# Designing an antibody Fv against a bacterial YolD-like family protein

Target, the YolD-like family protein: MERPVLSEEQFAEFEFVISSAVSEDMPLFFELYDDGFIREVSGRVVYVDHLRKEFRVKDNRGDTNFVKFADILNVKNAPSG

Starting Fv, numbered sequentially along each chain: VH: EVQLQQSGAELVKPGASVKLSCTASGFTSTKSTLHWVKQRPEQGLEWIGRIHFDTGNTKYDPKFQGKATITADTSSNSAYLQLSSLTSEDTAVYYCSRRKINDPNEYWGQGTLVTVSA VL: DIQMTQSPSSLSASLGGKVTITCKASQDVNGFLAWYQHKPGKGPRLLIHYASKLLPGIPSRFSGSGSGRDYSFSISNLEPEDIATYYCLQVFKGHTFGGGTKLEIK

The predicted pose of the binder on its target:
């Protein structure tokens, strides 16, 4: 797949979902662009690096995933069941 | 149309316990979080803790660990704040607030006055 | 534990004027900071989330900015309805209110 170009409005919607999840201590599910493929990451945002424009997402195994702002295709709260 | 109704004022003696309620109407989602907030007379707001309705998971400010217990009953669309071993420091107005996950709208109850008097 | 230091604790300003309130966090809160308005006899009202994002229905004369540990909140074109106590709230790790700022309009 080709890299989609995110509008400022689309990213603002993602920021709202992410900020809400952080404030409510909820895990997130990310779909990321990864070199023509979709990669999935699930976990909690534990840090925001505004200089590198990336989130640090800690999964349930304790591993830290680096999620670049520009790679986010979709984000939602993790399913409860 | 969404309303959070809190239980009535309480007058209690030191050492007792009290259980406050917060019931939502017009709000049907279990994917929501409810918070409790304290305000002593002529003081600022203090966050007590929160509960996730779907899992029952709680988190407390360290100052309220052991003092406050938050529970929820999804069948009655209600949450509760229990305060134990009451002292004069617990005299305050207690607010609940509730929001669906990813909903910008945040709803607040009217507050419940708890007065601890010997 | 994240502590929030809010300044000033009170201020007085004229109608049509502008005021600025600040909050400093004891550690980086990564922009996860909200601003609330609280009037006597009512529950608090969320005005701004994520440091600078206005909630729907909040007038644009309210604004927020900041990053890291340092955040600001401003009200321009002050109106009588703005008489209230204002609080910042960090929501990055747990929740911590600032001490509040009581606004009076002379």
């Amino acid at each position: 797949m080709e890299r989609p170009v995110l509008s400022e409005e689309q990213f603002a919607e993602f920021e709202f979902v992410i900020s809400s999840a952080v404030s409510e201590d909820m895990p997130l599910f990310f779909e990321l662009y990864d070199d023509g493929f979709i990669r999935e990451v699930s976990g909690r945002v534990v840090y925001v690096d505004h200089l590198r424009k990336e989130f640090r997402v800690k999964d349930n195994r304790g591993d830290t995933n680096f999620v670049k702002f520009a790679d986010i295709l979709n984000v939602k709260n993790a399913p409860s069941g | 149309e969404v309303q959070l109704q809190q239980s009535g004022a309480e007058l209690v003696k030191p050492g007792a316990s009290v259980k406050l309620s917060c019931t939502a109407s017009g709000f049907t989602s279990t994917k929501s979080t409810l918070h409790w907030v304290k305000q002593r007379p002529e003081q600022g707001l203090e966050w007590i803790g929160r509960i996730h309705f779907d899992t029952g998971n709680t988190k407390y400010d360290p100052k309220f660990q052991g003092k406050a217990t938050i529970t929820a009953d999804t069948s009655s669309n209600s949450a509760y704040l229990q305060l134990s071993s009451l002292t004069s420091e617990d005299t305050a107005v207690y607010y609940c607030s509730r929001r669906k996950i990813n909903d910008p709208n945040e709803y607040w109850g009217q507050g419940t006055l708890v007065t601890v008097s010997a | 534990d994240i502590q929030m230091t809010q300044s000033p604790s009170s201020l007085s300003a004229s109608l049509g004027g502008k005021v600025t309130i600040t909050c400093k966090a004891s550690q980086d809160v990564n922009g996860f900071l909200a601003w609330y308005q609280h009037k006597p006899g009512k529950g608090p009202r969320l005005l701004i989330h994520y440091a600078s994002k206005l909630l729907p229905g909040i007038p644009s004369r309210f604004s927020g900015s900041g990053s890291g540990r340092d955040y600001s909140f401003s009200i321009s074109n002050l109106e009588p309805e703005d008489i209230a106590t204002y609080y910042c709230l960090q929501v990055f790790k747990g929740h911590t209110f600032g001490g509040g700022t009581k606004l009076e309009i002379k």

All structures and binding outcomes here are predicted, not measured.

## Trial 1: heavy-chain T33V

Applied to the starting design, our first incumbent, heavy-chain T33V is predicted to be binding-neutral. Valine rests against target E24 much as threonine does in CDR-H1, suggesting that the hydroxyl matters little at this stage. The incumbent stays.

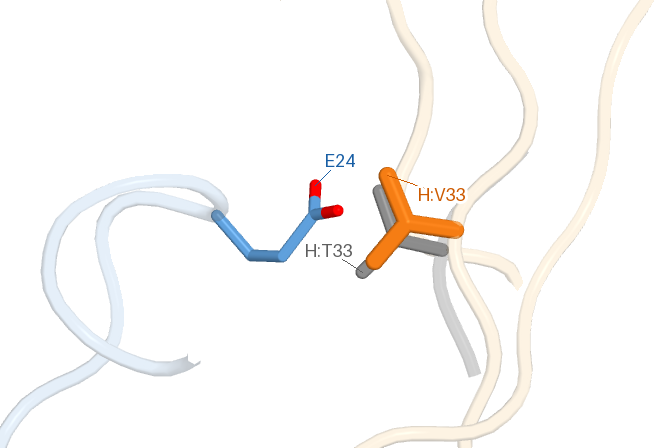
Heavy-chain T33V beside target E24, with the old side chain gray, the new one orange and target residues blue. Only one of the repeated predictions is pictured each time, with dashes for its possible hydrogen bonds; some don't hold up in repeat predictions, and the text doesn't count them.

## Trial 2: heavy-chain H35N

Once heavy-chain H35N is introduced, the predicted interaction weakens. Histidine in this CDR-H1 position hydrogen-bonds to target E24, whereas the shorter asparagine only grazes it. Heavy-chain T33 picks up a hydrogen bond to E24, apparently without compensating. Histidine is kept.

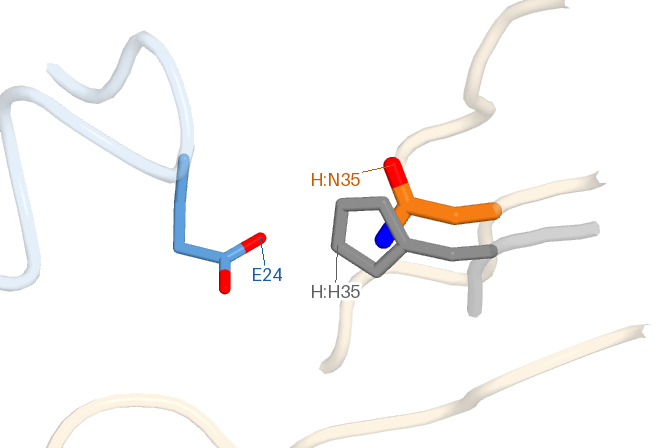
Heavy-chain H35N with target E24.

## Trial 3: heavy-chain H35Y

For heavy-chain H35Y, the prediction is essentially no change in binding. Tyrosine makes no lasting target contact, while light-chain D28 gains a hydrogen bond to target Y47. The bond from position 35 to target E24 therefore seems expendable, and its loss cannot fully explain the asparagine result. The incumbent stands.

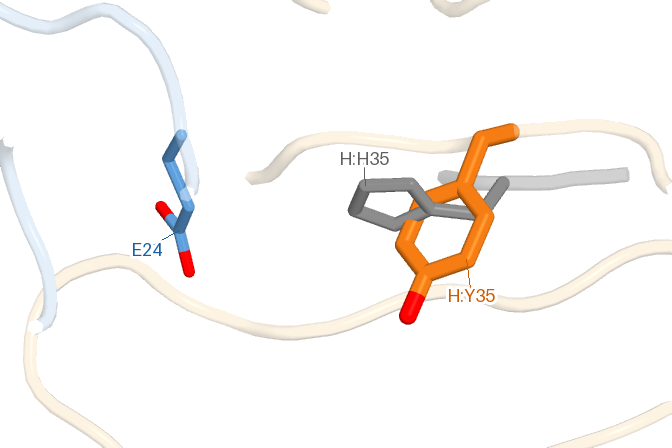
Heavy-chain H35Y and target E24.

## Trial 4: heavy-chain H35M and light-chain D28R

Taken together, heavy-chain H35M and light-chain D28R appear to disfavor predicted binding strongly. The complex can no longer be modelled with confidence, so there are no new contacts to read. Methionine removes a hydrogen-bond partner of target E24, and arginine reverses a CDR-L1 charge near target Y47. Either could be responsible, and both are dropped.

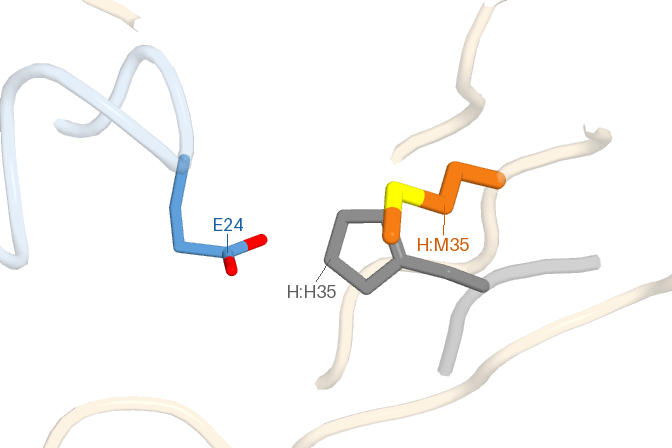
Heavy-chain H35M shown with target E24.

## Trial 5: heavy-chain N102D and light-chain N30S

With heavy-chain N102D and light-chain N30S in place, the binder is expected to bind about the same. In CDR-H3, aspartate gives up asparagine's packing on target V17 and hydrogen bond to target N77. In CDR-L1, serine still touches target V48 but loses its backbone hydrogen bond and the packing on Y47. Light-chain F92 gains contact with target V22, though the contacts hardly explain such tolerance. Neither substitution is kept.

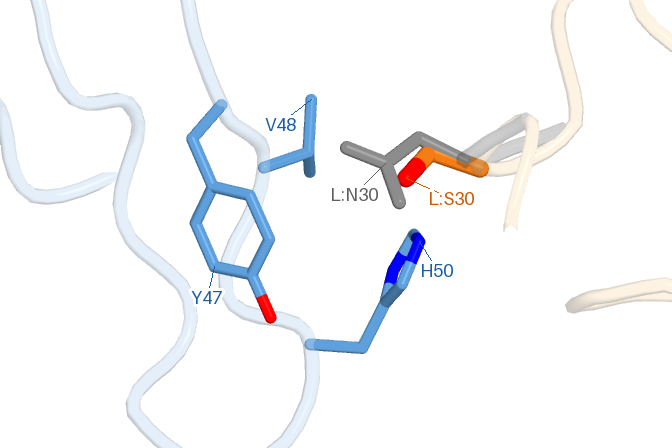
Light-chain N30S near target Y47, V48 and H50.

## Trial 6: heavy-chain H52Y

Applied to the incumbent, heavy-chain H52Y favors binding in the model. This CDR-H2 residue loses its hydrogen bond to the backbone of target E24 but still packs on M26, whose flexible, nonpolar side chain may suit the larger ring. Hydrogen bonds also appear elsewhere: heavy-chain T33 to target E24, light-chain D28 to target Y47, and light-chain Y50 to target H50. Some of the benefit may thus come from the whole Fv settling differently. This design becomes the incumbent.

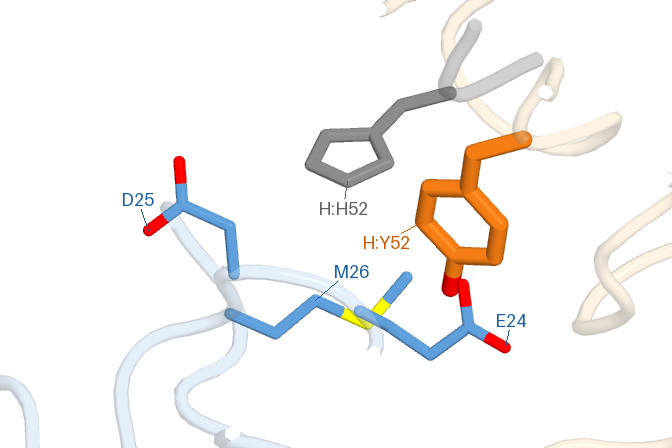
Heavy-chain H52Y beside target E24, D25 and M26.

## Trial 7: heavy-chain N102S and light-chain F32L

Once heavy-chain N102S and light-chain F32L are introduced, the predicted interaction weakens sharply. Serine loses target V17 and N77. In CDR-L1, leucine keeps phenylalanine's contacts with target S19 and V22 but falls short of V48, and light-chain Y50 and H95 lose their hydrogen bonds to the target. Because similar losses at position 102 are tolerated in trial 5, the missing ring is the likelier cause, though it is not isolated. Both are discarded.

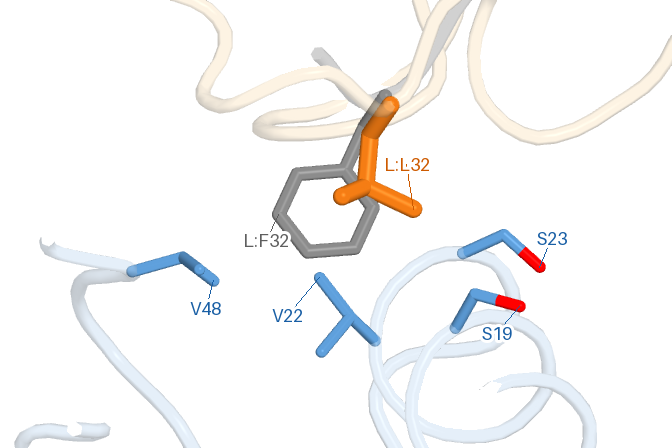
Light-chain F32L among target S19, V22, S23 and V48.

## Trial 8: heavy-chain T33A and light-chain F92L

For heavy-chain T33A with light-chain F92L, the prediction is reduced binding. Alanine gives up threonine's packing and hydrogen bond with target E24, and heavy-chain R99 loses its salt bridge to that glutamate. In CDR-L3, leucine leaves target V46 and only brushes V22. Both smaller side chains plausibly loosen the fit, and neither is carried forward.

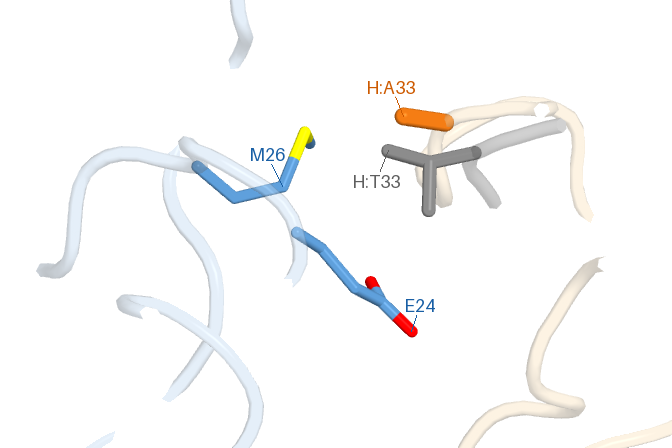
Heavy-chain T33A with target E24 and M26, the old binder overlaid on the new pose.

## Trial 9: heavy-chain Y52F and light-chain Y50F

Taken as a pair, heavy-chain Y52F and light-chain Y50F appear binding-neutral in the prediction. Heavy-chain F52 packs on target E24 and M26. Light-chain F50, in CDR-L2, still covers target E15 and S19 but cannot hydrogen-bond to H50. The rings seem to matter more than the hydroxyls here. The incumbent keeps its tyrosines.

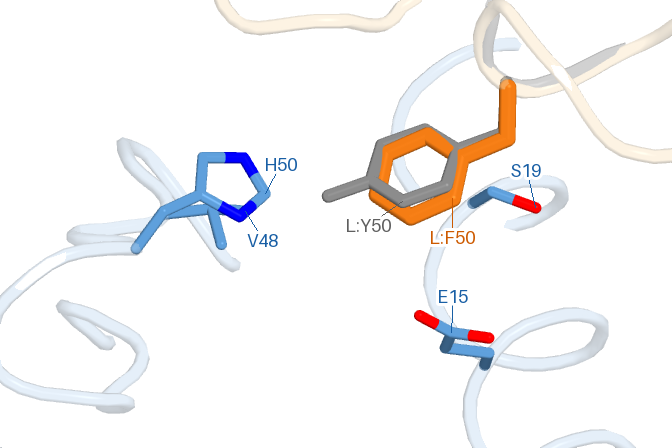
Light-chain Y50F with target E15, S19, V48 and H50.

## Trial 10: light-chain N30Q

With light-chain N30Q in place, the binder is expected to bind less well. Glutamine preserves the packing on target Y47 and V48 and the hydrogen bond to the V48 backbone. However, light-chain D28 and Y50 lose their hydrogen bonds to target Y47 and H50, respectively. The extra methylene may push these neighbors out of position, which would fit the earlier tolerance of a short serine. Asparagine stays.

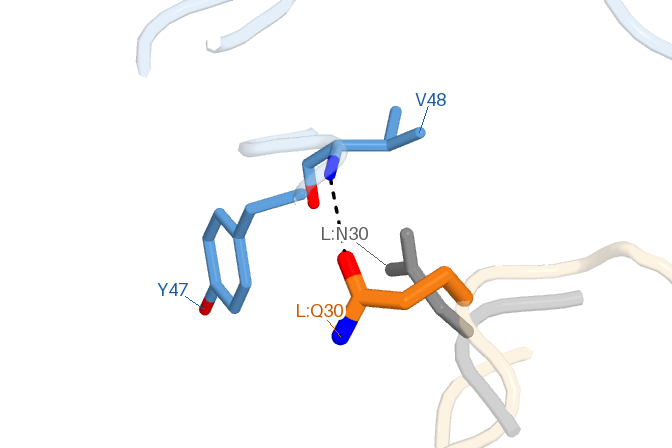
Light-chain N30Q against target Y47 and V48.

## Trial 11: heavy-chain N102L and light-chain H95L

Applied to the incumbent, heavy-chain N102L with light-chain H95L is predicted to disfavor binding. Heavy-chain L102 packs more broadly, on target V17, S20, A21 and N77, but cannot hydrogen-bond to N77. In CDR-L3, light-chain L95 loses histidine's hydrogen bond to the backbone of target S23. The added packing apparently fails to repay the lost polar contacts, and the pair is dropped.

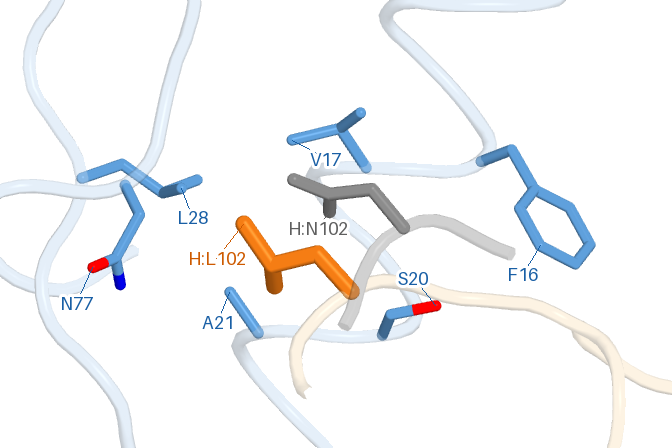
Heavy-chain N102L among target F16, V17, S20, A21, L28 and N77.

## Trial 12: heavy-chain D103S and light-chain K53R

Once heavy-chain D103S and light-chain K53R are introduced, the predicted interaction strengthens. Locally, little changes: CDR-H3 position 103 still skims target F16, and CDR-L2 position 53 still forms a salt bridge with target E15. Elsewhere, heavy-chain K59 and I101 gain packing on target D25 and N77, respectively. Removing a negative charge may suit this acidic surface, and arginine may hold glutamate better, but the effects cannot be separated. Both join the incumbent.

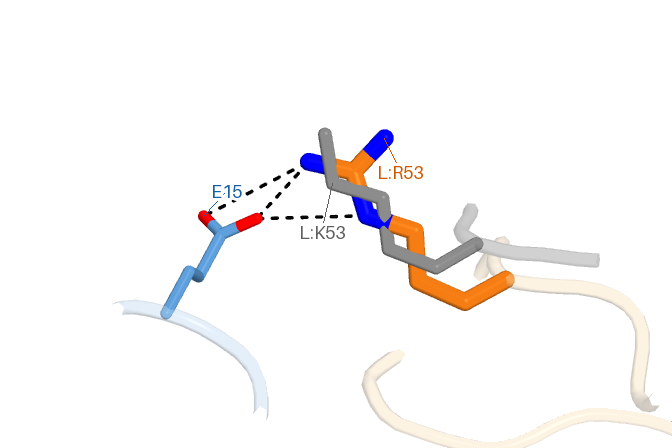
Light-chain K53R with target E15.

## Trial 13: heavy-chain S103L and light-chain F92I

For heavy-chain S103L with light-chain F92I, the model predicts reduced binding. Leucine gains no real hold on target F16, and isoleucine only grazes target V46, where phenylalanine packs. A salt bridge from heavy-chain R50 to target E24 also disappears, as does the light-chain D28 bond to target Y47. As in trial 8, the result hints that position 92 needs the ring's reach. The incumbent stands.

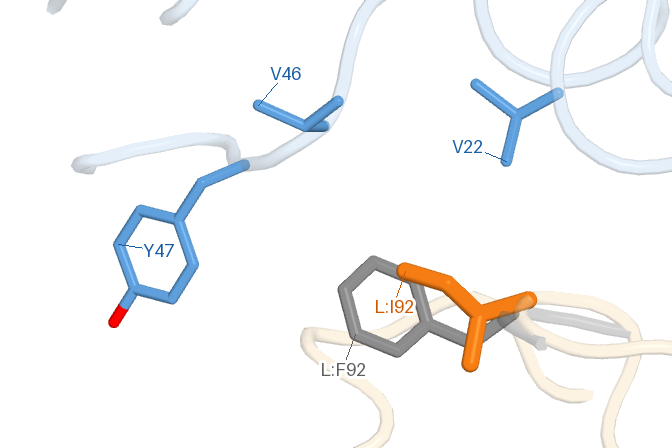
Light-chain F92I near target V22, V46 and Y47.

## Trial 14: heavy-chain P104K and light-chain G31F

Taken together, heavy-chain P104K and light-chain G31F appear to favor predicted binding strongly. In CDR-H3, lysine keeps proline's packing on target F16 while adding positive charge. In CDR-L1, phenylalanine packs on target H50, where glycine offers no stable contact.

The heavy-chain contacts also rearrange. R50 trades target E24 for a salt bridge with D25, Y52 hydrogen-bonds to the backbone of both, and T33 loses its hydrogen bond to E24. The new ring is a plausible contributor, but neither substitution is tested alone. Both enter the incumbent.

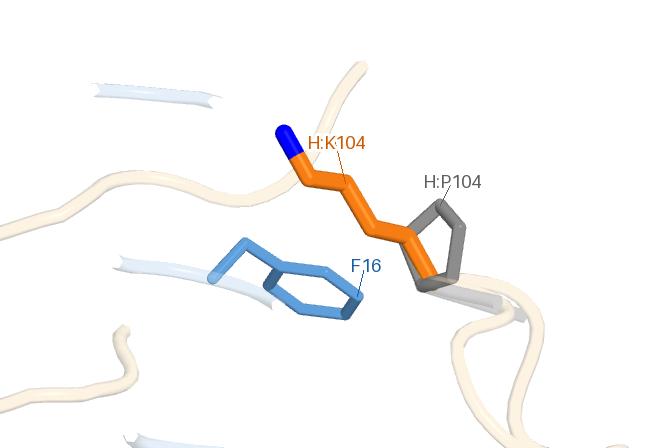
Heavy-chain P104K against target F16.

## Trial 15: light-chain Y50A

With light-chain Y50A in place, the binder is expected to bind far worse. Tyrosine packs across target E15, S19 and H50 and hydrogen-bonds to H50, while alanine scarcely reaches S19. Since phenylalanine is tolerated in trial 9, the cost probably lies mainly in losing the ring. Tyrosine is retained.

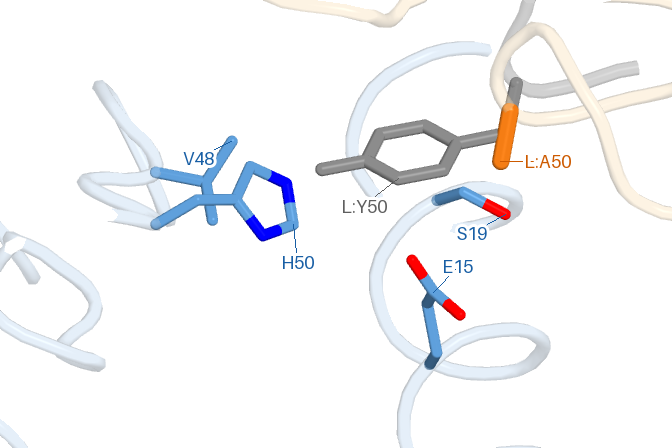
Light-chain Y50A with target E15, S19, V48 and H50.

## Trial 16: light-chain F32W and Y50L

Applied to the incumbent, light-chain F32W/Y50L strongly disfavors binding in the model. Tryptophan adds target I18 and V45 to phenylalanine's contacts, but leucine retains only target E15. Light-chain D28 and F92 also lose target Y47 and V46, respectively. Removing the ring at position 50 could account for the result, though tryptophan may also crowd its neighbors. Neither is kept.

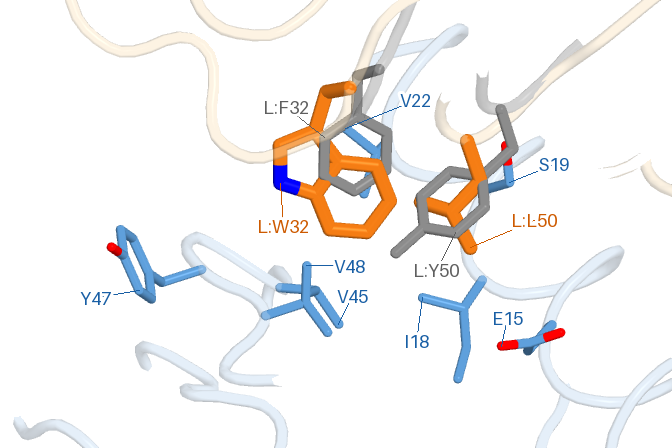
Light-chain F32W/Y50L among target E15, I18, S19, V22, V45, Y47 and V48.

## Trial 17: light-chain H49V

Once light-chain H49V is introduced, the predicted interaction weakens. This framework position still packs on target F16, so the local contact does not explain the decline. Heavy-chain K104 gains a salt bridge with target E13, but heavy-chain R50 and K59 lose theirs with target D25, and heavy-chain R99 loses its hydrogen bond to target S20. The branched valine may shift how the Fv sits. Histidine stays.

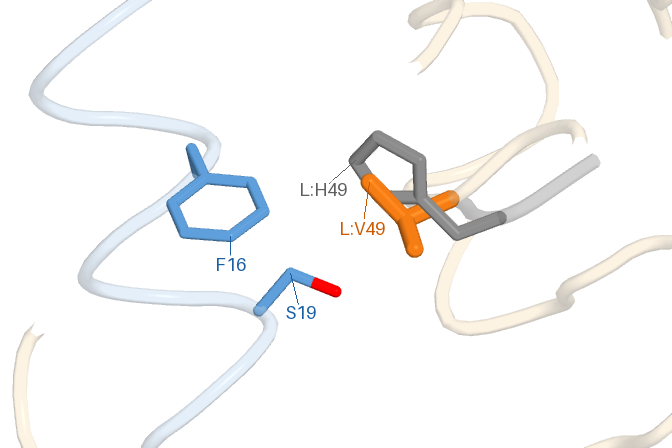
Light-chain H49V beside target F16 and S19.

## The final design

The best design comes from trial 14 and carries heavy-chain H52Y/D103S/P104K and light-chain G31F/K53R. It is predicted to bind far better than the start, with a confidently modelled interface.

Final sequences: VH: EVQLQQSGAELVKPGASVKLSCTASGFTSTKSTLHWVKQRPEQGLEWIGRIYFDTGNTKYDPKFQGKATITADTSSNSAYLQLSSLTSEDTAVYYCSRRKINSKNEYWGQGTLVTVSA VL: DIQMTQSPSSLSASLGGKVTITCKASQDVNFFLAWYQHKPGKGPRLLIHYASRLLPGIPSRFSGSGSGRDYSFSISNLEPEDIATYYCLQVFKGHTFGGGTKLEIK

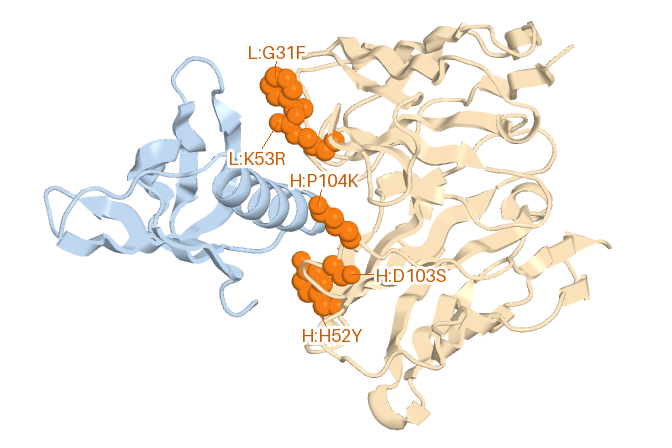
The final complex, with the target pale blue, the binder pale orange and side chains that differ from the start as orange spheres.

## What this target wants from a binder

The predictions favor aromatic rings over the target's helix and neighboring strand. The clearest case is light-chain Y50, spanning target E15, S19 and H50. Paired substitutions also point to light-chain F32 on target S19, V22 and V48, F92 on target V46, and F31 on target H50. On the other side, heavy-chain position 52 favors tyrosine, or apparently phenylalanine, against target M26.

Around that packing, the favored design meets acidic residues with basic ones: light-chain R53 with target E15, heavy-chain R99 with target E24, and heavy-chain R50 and K59 with target D25. It also retains hydrogen bonds from heavy-chain H35 to target E24 and from light-chain N30 and H95 to the backbone of target V48 and S23, respectively.

The predictions argue against replacing the light-chain rings with aliphatic side chains, lengthening light-chain N30, or putting asparagine at heavy-chain 35 or valine at light-chain 49. Broader packing at one position is not expected to help if it costs contacts elsewhere.